# Side-chain substitutions in a nanobody designed against archaeal ribosomal protein eS1

The target is eS1, a protein of the small ribosomal subunit, from a Candidatus Aenigmatarchaeota archaeon.

Target sequence: MVKGKGKKKDWFVIVAPKMFGEKEIGKAMVSDPGSLMGRRVVLNLAELTNNFAKYYMKFAFRIKRIEGNRAFSEFDGSECLRDYISRMVLRRVKRIDAIQDLQTKDGIRIRVKSLMIASRRMKSSIEKKMRREIEEMIKKEVESSTLEDFVKKIINDKIKNKVLKEARKIYPVRNFEIRRTEVLQ

Starting nanobody (VHH) sequence: DVQLVESGGGLVQAGGSLRLSCAASGFTFNSYDMYWGRQAPGKGREWVSGIIRGSSTAYYASSVKGRFTISRDNAKNTLYLQMNNLKPEDTALYYCATTDPRTENPSQAKYYWGQGTQVTVSS

Modelled complex:
């Protein structure tokens, strides 16, 4: 067989954004670096931050740039684990959902899915008011933040704590989560 | 009084296996999420695995997925980490950990740690 020539494959290190210190989040062996463009890498937030209590959330990153044998990624979304969400709603609680497509201060379009858990049943009129307040608070947070700032506020629970504080002025609530985010094209 | 005591560490050759145990007391074990972490010499503490209360659902760091298995025995108040296909880079002090489930804000949670058990993997 004369066909001994194969394309040389090389290892590429996939790294997280600068806000995570460009930590290695994966490796790929490929012959064409362009095949890595747009590839999505998902990590548990506990692994990414070494905060053990964050195992209930995953972050996704998408390769946007390749330099040498390093593939640089950007934040692409987040999601709470299904088991964590399911446990919150099994305790005879009222669930309020909001889904919003918003734009960050730096022009990034992002879909934000919010979940509020109330400690007891609420009337439909209070539920509507609560949903409107959640949506307004989330809108203000996203629109006043760069994508990076918004992601930091998810990680350190700043948005969660602020929303809980304000929502509790309306009705007793147990918890609030940004259960999913998606960067939109 | 939360207490966590790890055991089962030791010296093992690369490719070998170990099973770590974490004996828990001072809390209602089956109501708590449980974790394993590790700290290698000269490195910060690293999350390894977690297991959600009331389920068999487990989560792993990418570096150990497929090789490590976390499990719990609620009757014995014991957490386990089965470690297979061990590598020299798995050498570390391994800790079990938990946090009070009544804390709704993880950033304000009090975390409880074991003293750790040493795992050393020779090449």
């Amino acid at each position: 067989m004369v066909k001994g020539k194969g394309k040389k494959k090389d290892w590429f290190v996939i790294v997280a954004p600068k806000m995570f210190g460009e930590k290695e989040i994966g490796k790929a062996m490929v012959s064409d670096p362009g095949s890595l463009m747009g590839r999505r890498v998902v990590l548990n937030l506990a692994e990414l931050t070494n905060n053990f209590a964050k195992y209930y959330m995953k972050f996704a990153f998408r390769i946007k740039r390749i330099e040498g044998n390093r593939a640089f990624s950007e934040f692409d979304g987040s999601e709470c684990l299904r088991d964590y969400i399911s446990r919150m709603v099994l305790r005879r609680v009222k669930r309020i959902d909001a889904i919003q497509d918003l734009q960050t201060k730096d022009g990034i379009r992002i879909r934000v899915k919010s979940l509020m858990i109330a400690s007891r049943r609420m009337k439909s009129s209070i539920e509507k008011k609560m949903r409107r307040e959640i949506e307004e608070m989330i809108k203000k947070e996203v629109e006043s933040s760069t994508l990076e700032d918004f992601v930091k506020k998810i990680i350190n629970d700043k948005i969660k704590n602020k929303v809980l504080k304000e929502a509790r002025k309306i009705y007793p609530v147990r918890n609030f989560e940004i259960r999913r985010t998606e960067v939109l094209q | 009084d939360v207490q966590l005591v790890e055991s089962g560490g030791g010296l093992v050759q690369a490719g070998g296996s170990l099973r770590l145990s974490c004996a828990a007391s001072g809390f209602t074990f089956n109501s708590y999420d449980m974790y394993w972490g590790r700290q290698a010499p000269g490195k910060g503490r690293e999350w390894v695995s977690g297991i959600i209360r009331g389920s068999s659902t487990a989560y792993y760091a990418s570096s150990v997925k497929g090789r490590f298995t976390i499990s719990r025995d609620n009757a014995k108040n014991t957490l386990y980490l089965q470690m297979n296909n061990l590598k020299p880079e798995d050498t570390a002090l391994y800790y079990c950990a938990t946090t009070d489930p009544r804390t709704e804000n993880p950033s304000q949670a009090k975390y409880y740690w074991g003293q750790g058990t040493q795992v050393t993997v020779s090449s």

Both chains are numbered sequentially, without an antibody numbering scheme. The site centres on a target loop carrying the aromatic residues Phe52, Tyr55 and Tyr56, together with a mostly helical stretch that presents Leu81, Asp83, Tyr84 and Arg87. Polar target residues, including Glu47, Asp157, Lys160 and Asn175, complete the surface.

All structures and changes in binding described here are computational predictions, not measurements. Each round is built on and compared with the working design, the best sequence up to that point.

## 1. Arg53Asp

Arg53Asp, in CDR2, leaves predicted affinity about the same and is not kept. Binder Arg53 lies against target Arg87 and forms a backbone hydrogen bond with it, bringing two positive charges together. Aspartate replaces this arrangement with a salt bridge. Contacts also shift elsewhere, including loss of the salt bridge from binder Glu104 to target Arg168, which may offset the better charge pairing.

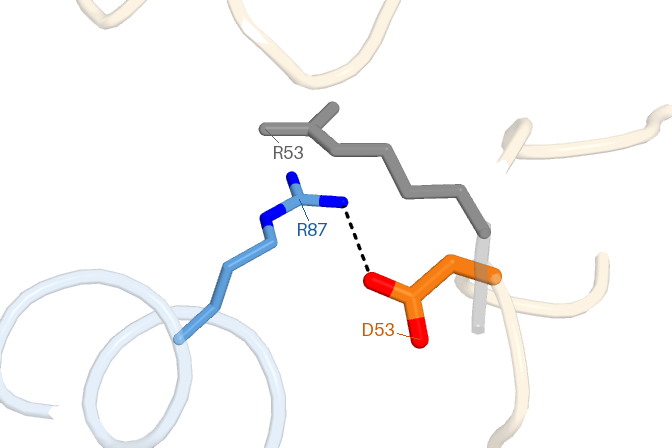
Arg53Asp beside target Arg87, with the old side chain in gray, the new one in orange and the target in blue. Here and below, any dashes link polar atoms that lie close in one sampled model; some don't hold up in repeat predictions, and the text doesn't count them.

## 2. Ile52Phe + Arg53Gln

With Ile52Phe + Arg53Gln, predicted affinity rises, and the pair enters the working design. Binder Ile52 touches target Tyr55 and Arg87, whereas the larger phenylalanine spans Tyr55, Leu81, Asp83 and Tyr84. Binder Gln53 only grazes target Arg87 and removes the like-charge pairing. Broader packing and reduced repulsion are both plausible causes, and this round does not separate them.

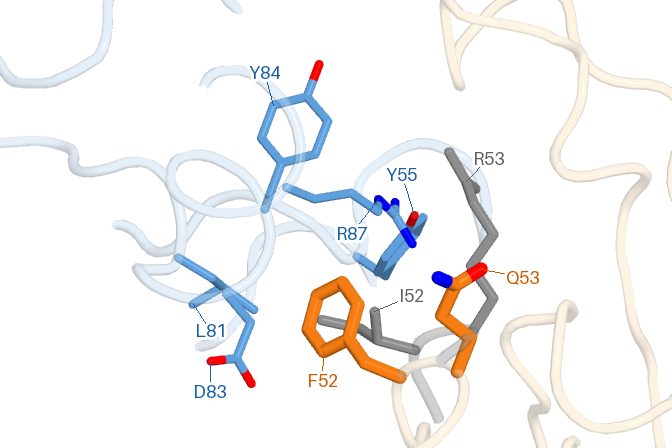
Ile52Phe + Arg53Gln with target Tyr55, Leu81, Asp83, Tyr84 and Arg87.

## 3. Tyr111Ile

Tyr111Ile, in CDR3, is expected to make little difference and is not carried forward. The tyrosine rests on target Phe52 and Ala53, which isoleucine hardly reaches. Binder Glu104 meanwhile switches its salt bridge from target Arg174 to Arg168. Close packing at position 111 appears dispensable in this background.

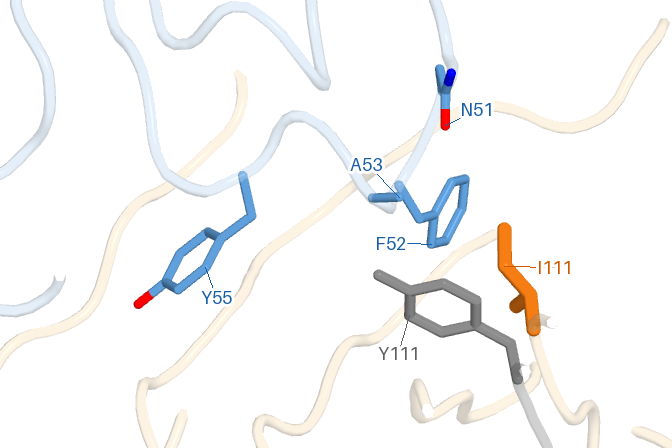
Tyr111Ile with target Asn51, Phe52, Ala53 and Tyr55.

## 4. Gln53Tyr + Ser107Leu

Gln53Tyr + Ser107Leu is expected to hurt binding, so the working design stands. Binder Tyr53 gains packing against target Arg87. In CDR3, Ser107 hydrogen-bonds to target Lys54 and Asp157, and leucine touches both without those bonds. A nonpolar side chain against two charged residues may be the cost, although the tyrosine could also contribute.

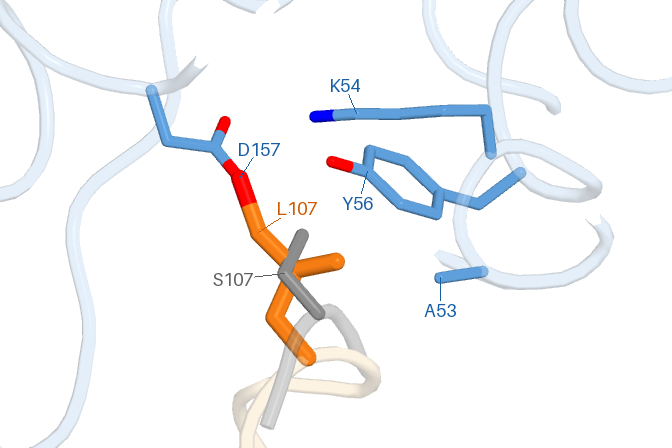
Ser107Leu with target Ala53, Lys54, Tyr56 and Asp157.

## 5. Phe52Asp

Predicted affinity holds roughly steady with binder Phe52Asp, and phenylalanine is retained. Aspartate gives up the ring's contacts with target Tyr55, Leu81, Asp83 and Tyr84 and only brushes Arg87. Other binder residues may compensate: Asp33 and Tyr59 now pack against target Tyr55, and Trp47 regains a backbone hydrogen bond to target Asn50. An aromatic ring is therefore not the only workable choice here.

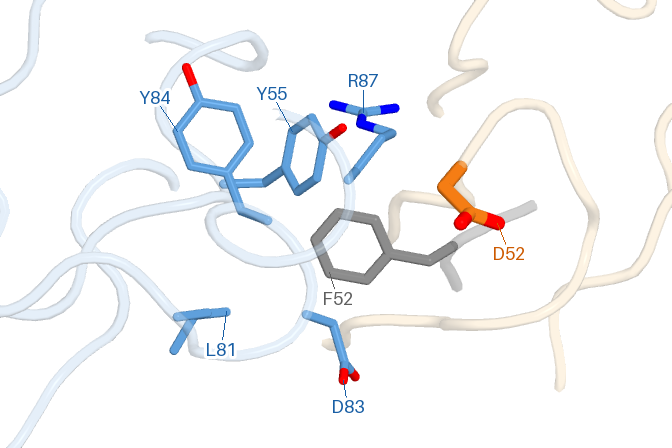
Binder Phe52Asp with target Tyr55, Leu81, Asp83, Tyr84 and Arg87.

## 6. Phe52Ile + Tyr111Leu

With Phe52Ile + Tyr111Leu, predicted affinity falls, and neither substitution is kept. Binder Ile52 still meets target Tyr55 and Asp83 but misses Leu81 and Tyr84. Binder Leu111 holds target Phe52 and loses Ala53. Exchanging two rings for smaller aliphatic groups thins the packing in two places, which probably accounts for the decline.

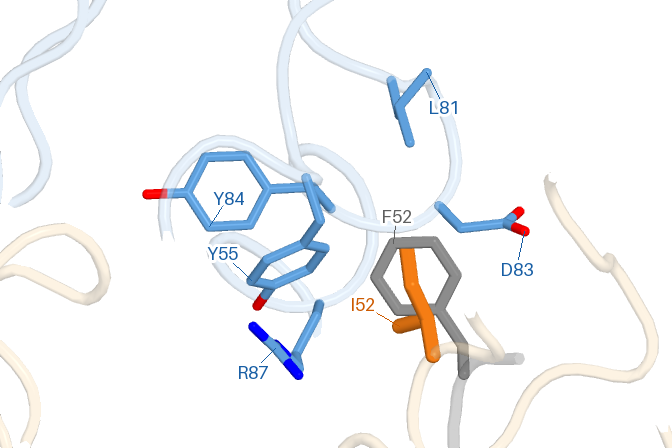
Binder Phe52Ile with target Tyr55, Leu81, Asp83, Tyr84 and Arg87.

## 7. Tyr35Glu

Tyr35Glu, in CDR1, is expected to help and joins the working design. Glutamate lies against the same target residues as tyrosine, Phe52 and Tyr55, and forms no salt bridge, so its own contacts do not explain the gain. Elsewhere, binder Asp33 gains packing with target Tyr55, and binder Trp47 gains its backbone hydrogen bond to target Asn50. The slimmer side chain may let the target loop settle closer.

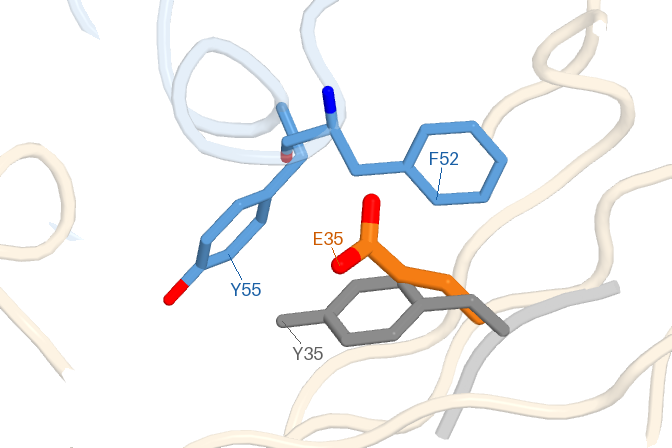
Tyr35Glu with target Phe52 and Tyr55.

## 8. Phe52Ile + Asn105Ser

Phe52Ile + Asn105Ser makes predicted affinity fall sharply and is set aside. Isoleucine again loses target Leu81 and Tyr84. In CDR3, serine preserves the hydrogen bond from position 105 to target Lys160, although neighbouring Glu104 comes away from target Arg174. Reduced packing may contribute, but these modest differences do not fully explain so large a drop.

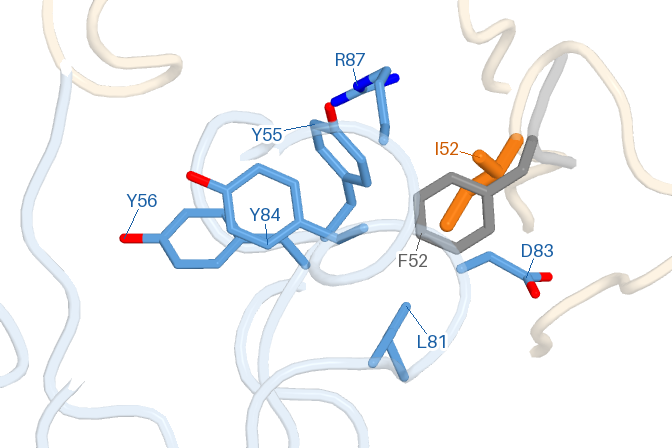
Binder Phe52Ile with target Tyr55, Tyr56, Leu81, Asp83, Tyr84 and Arg87.

## 9. Thr57Gly + Pro106Tyr

The pair Thr57Gly + Pro106Tyr is expected to hurt and is not adopted. In CDR2, glycine removes the threonine's hydrogen bond and packing with target Asp83. In CDR3, Pro106 sits against target Tyr56 and Tyr84, while tyrosine contacts Ala53 and Tyr56. Backbone hydrogen bonds from the loop also change partners, suggesting that it rearranges around the larger residue. Either substitution could be responsible.

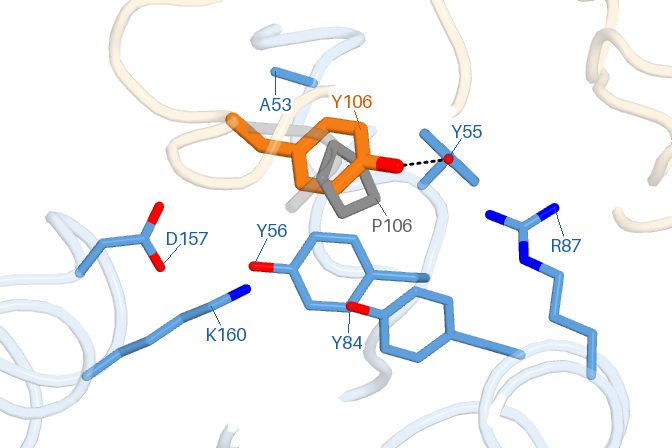
Pro106Tyr with target residues including Ala53, Tyr56, Tyr84, Asp157 and Lys160.

## 10. Phe52Ile + Tyr111Leu

When Phe52Ile + Tyr111Leu is applied to the design carrying Glu35, predicted affinity falls steeply, and the pair is discarded. Binder Ile52 retains target Leu81 this time but still misses Tyr84. In this background, binder Tyr111 hydrogen-bonds to the backbone of target Phe52 and packs against both it and Ala53. Leucine cannot make that bond and scarcely reaches either residue, which may explain why the penalty exceeds that of round 6.

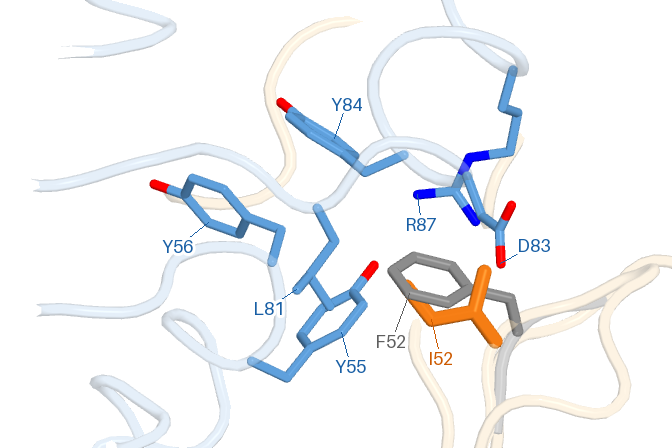
Binder Phe52Ile among target Tyr55, Tyr56, Leu81, Asp83, Tyr84 and Arg87.

## 11. Glu104Phe + Pro106Ser

Glu104Phe + Pro106Ser leaves predicted affinity essentially unchanged and is not kept. Binder Ser106 has no stable target contact, so the proline's packing with target Tyr56 and Tyr84 is gone. Binder position 104, however, leaves target Arg174 and Asn175 and places its new ring against Ala53, Tyr55, Tyr56 and Tyr84. The same aromatic patch is thus covered from a different point on CDR3.

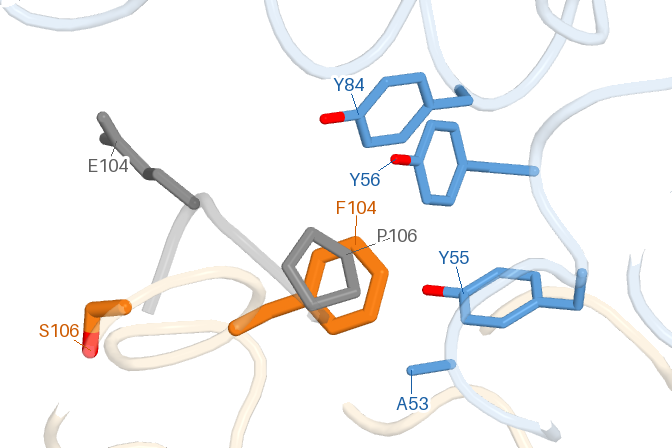
Glu104Phe + Pro106Ser with target Ala53, Tyr55, Tyr56 and Tyr84, the previous binder superimposed on the new pose.

## 12. Pro106Ser

Pro106Ser alone is expected to hurt greatly, and proline stays. The variant has no reliably predicted binding orientation, so its contacts cannot be interpreted. Small, polar serine lacks both the ring that meets target Tyr56 and Tyr84 and proline's restraint on the backbone. The contrast with round 11 suggests that Phe104 compensates there by covering those tyrosines.

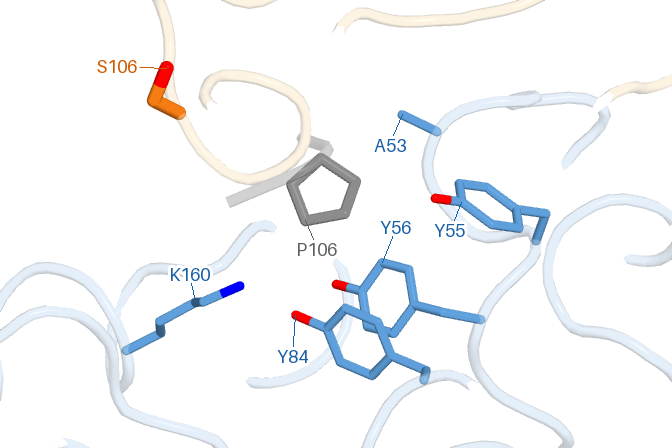
Pro106Ser superimposed on the earlier design's pose, with target Ala53, Tyr55, Tyr56, Tyr84 and Lys160.

## 13. Pro106Ile + Ser107Lys

Pro106Ile + Ser107Lys brings a large fall in predicted affinity and is rejected. Although nonpolar, isoleucine lies against target Lys160 instead of Tyr56 and Tyr84. Binder Lys107 loses the serine's hydrogen bonds to target Lys54 and Asp157 and finds no lasting partner. Binder Glu104 also releases target Arg174 and Asn175, consistent with the pair displacing this part of CDR3.

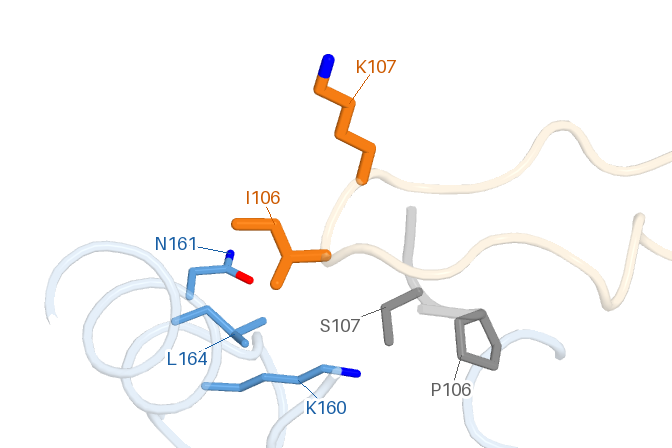
Pro106Ile + Ser107Lys with target Lys160, Asn161 and Leu164, the previous binder superimposed on the new pose.

## 14. Glu104Val

Glu104Val is predicted to be about neutral and is not carried forward. Glutamate packs against target Arg174 and makes a backbone hydrogen bond to Asn175, whereas valine packs against Asn175 and makes a backbone hydrogen bond to target Lys160. The negative charge at position 104 appears to add little.

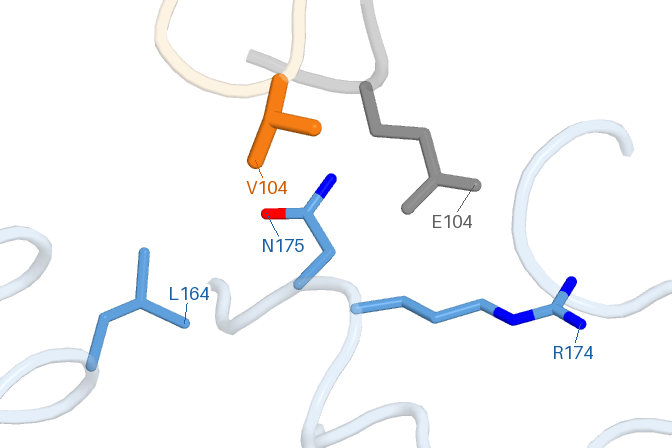
Glu104Val with target Leu164, Arg174 and Asn175.

## 15. Thr99His + Glu104Pro

With Thr99His + Glu104Pro, predicted affinity rises, and both CDR3 substitutions enter the working design. Binder Thr99 has no persistent target contact, while histidine both packs against and hydrogen-bonds to target Tyr55. Binder Pro104 rests on target Asn175, and binder Pro106 extends its contacts to target Ala53. The histidine's new interactions and a loop stiffened by proline could each help, but neither substitution is tested alone.

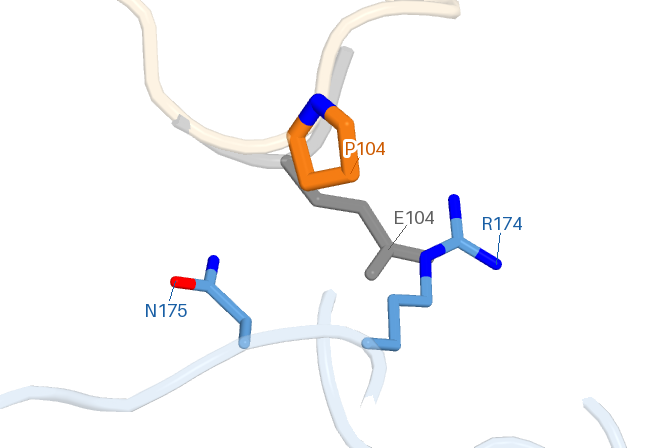
Glu104Pro with target Arg174 and Asn175.

## 16. Tyr59Phe + Tyr111Lys

Tyr59Phe + Tyr111Lys is expected to hurt, leaving the working design as it is. In CDR2, Phe59 keeps the contact with target Leu81 and adds Tyr55. Binder Tyr111 now hydrogen-bonds to the backbone of both target Phe52 and Ala53 and packs against them, whereas lysine retains only packing with Phe52. The lost contacts make position 111 the likelier cause, though it is not isolated.

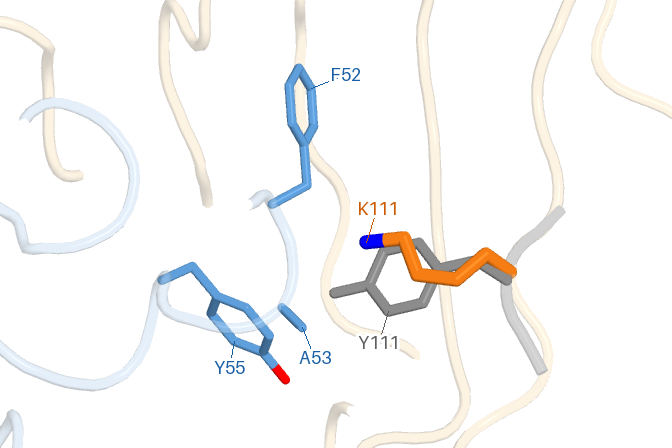
Tyr111Lys with target Phe52, Ala53 and Tyr55.

## 17. Tyr59Val + Ser107Glu

After Tyr59Val + Ser107Glu, predicted affinity is about level, and the pair is not kept. Valine trades the tyrosine's packing with target Leu81 for glancing contacts with Asn44, Tyr55 and Leu81. Glutamate loses the serine's hydrogen bond to target Asp157 and puts a like charge near it, while gaining contact with target Ala53. These changes look unfavourable on balance, and the contacts do not explain why they are tolerated.

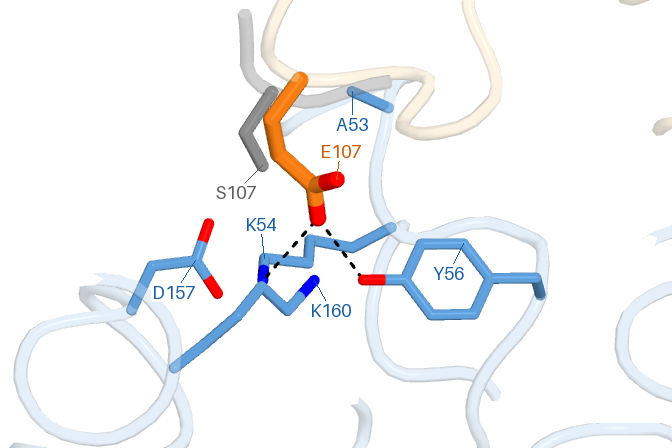
Ser107Glu with target Ala53, Lys54, Tyr56, Asp157 and Lys160.

## Final design and preferences of the site

The best design is that of round 15, carrying Tyr35Glu + Ile52Phe + Arg53Gln + Thr99His + Glu104Pro. Its predicted binding is far better than that of the starting nanobody, and its interface is modelled with confidence.

Final sequence: DVQLVESGGGLVQAGGSLRLSCAASGFTFNSYDMEWGRQAPGKGREWVSGIFQGSSTAYYASSVKGRFTISRDNAKNTLYLQMNNLKPEDTALYYCATHDPRTPNPSQAKYYWGQGTQVTVSS

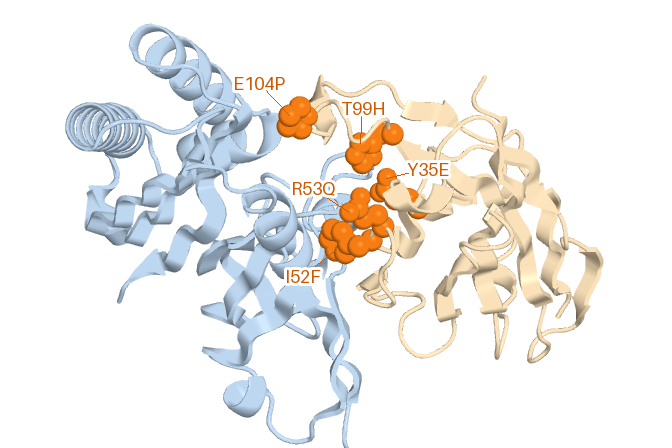
The final complex, with the target in pale blue, the binder in pale orange and side chains that differ from the start as orange spheres.

The predictions favour a binder that surrounds the target's aromatic residues. Target Tyr55 is enclosed by binder Asp33, Glu35, Phe52, His99 and Pro106, with Asp33 and His99 supplying hydrogen bonds. Target Phe52 meets binder Glu35, Trp47, Tyr95, Ala97, Tyr111 and Trp113, and glutamate is preferred to tyrosine at position 35. Target Tyr56 and Tyr84 appear to need a ring from CDR3, provided by Pro106 or, in one variant, Phe104.

Polar contacts flank this core. Binder Asp33 forms a salt bridge with target Arg87, and hydrogen bonds run from binder Ser55 and Thr57 to target Asp83, from Ser62 to target Glu47, and from Asn105, Ser107 and Gln108 to target Lys160, Asp157 and Asn161, respectively.

In CDR2, the predictions favour Phe52 paired with a neutral Gln53, although aspartate is tolerated at 52. In CDR3, they favour His99 together with Pro104, and position 104 needs no charge. Tyrosine is the safest choice at 111, where it combines packing with hydrogen bonds to the target backbone, though isoleucine is neutral in an earlier background.

The clearest change to avoid is removing Pro106 without covering its aromatic patch some other way. Predicted affinity also falls in pairs that return binder position 52 to isoleucine, put glycine at 57, or put leucine or lysine at 107 or 111, although the individual costs of those substitutions remain unresolved.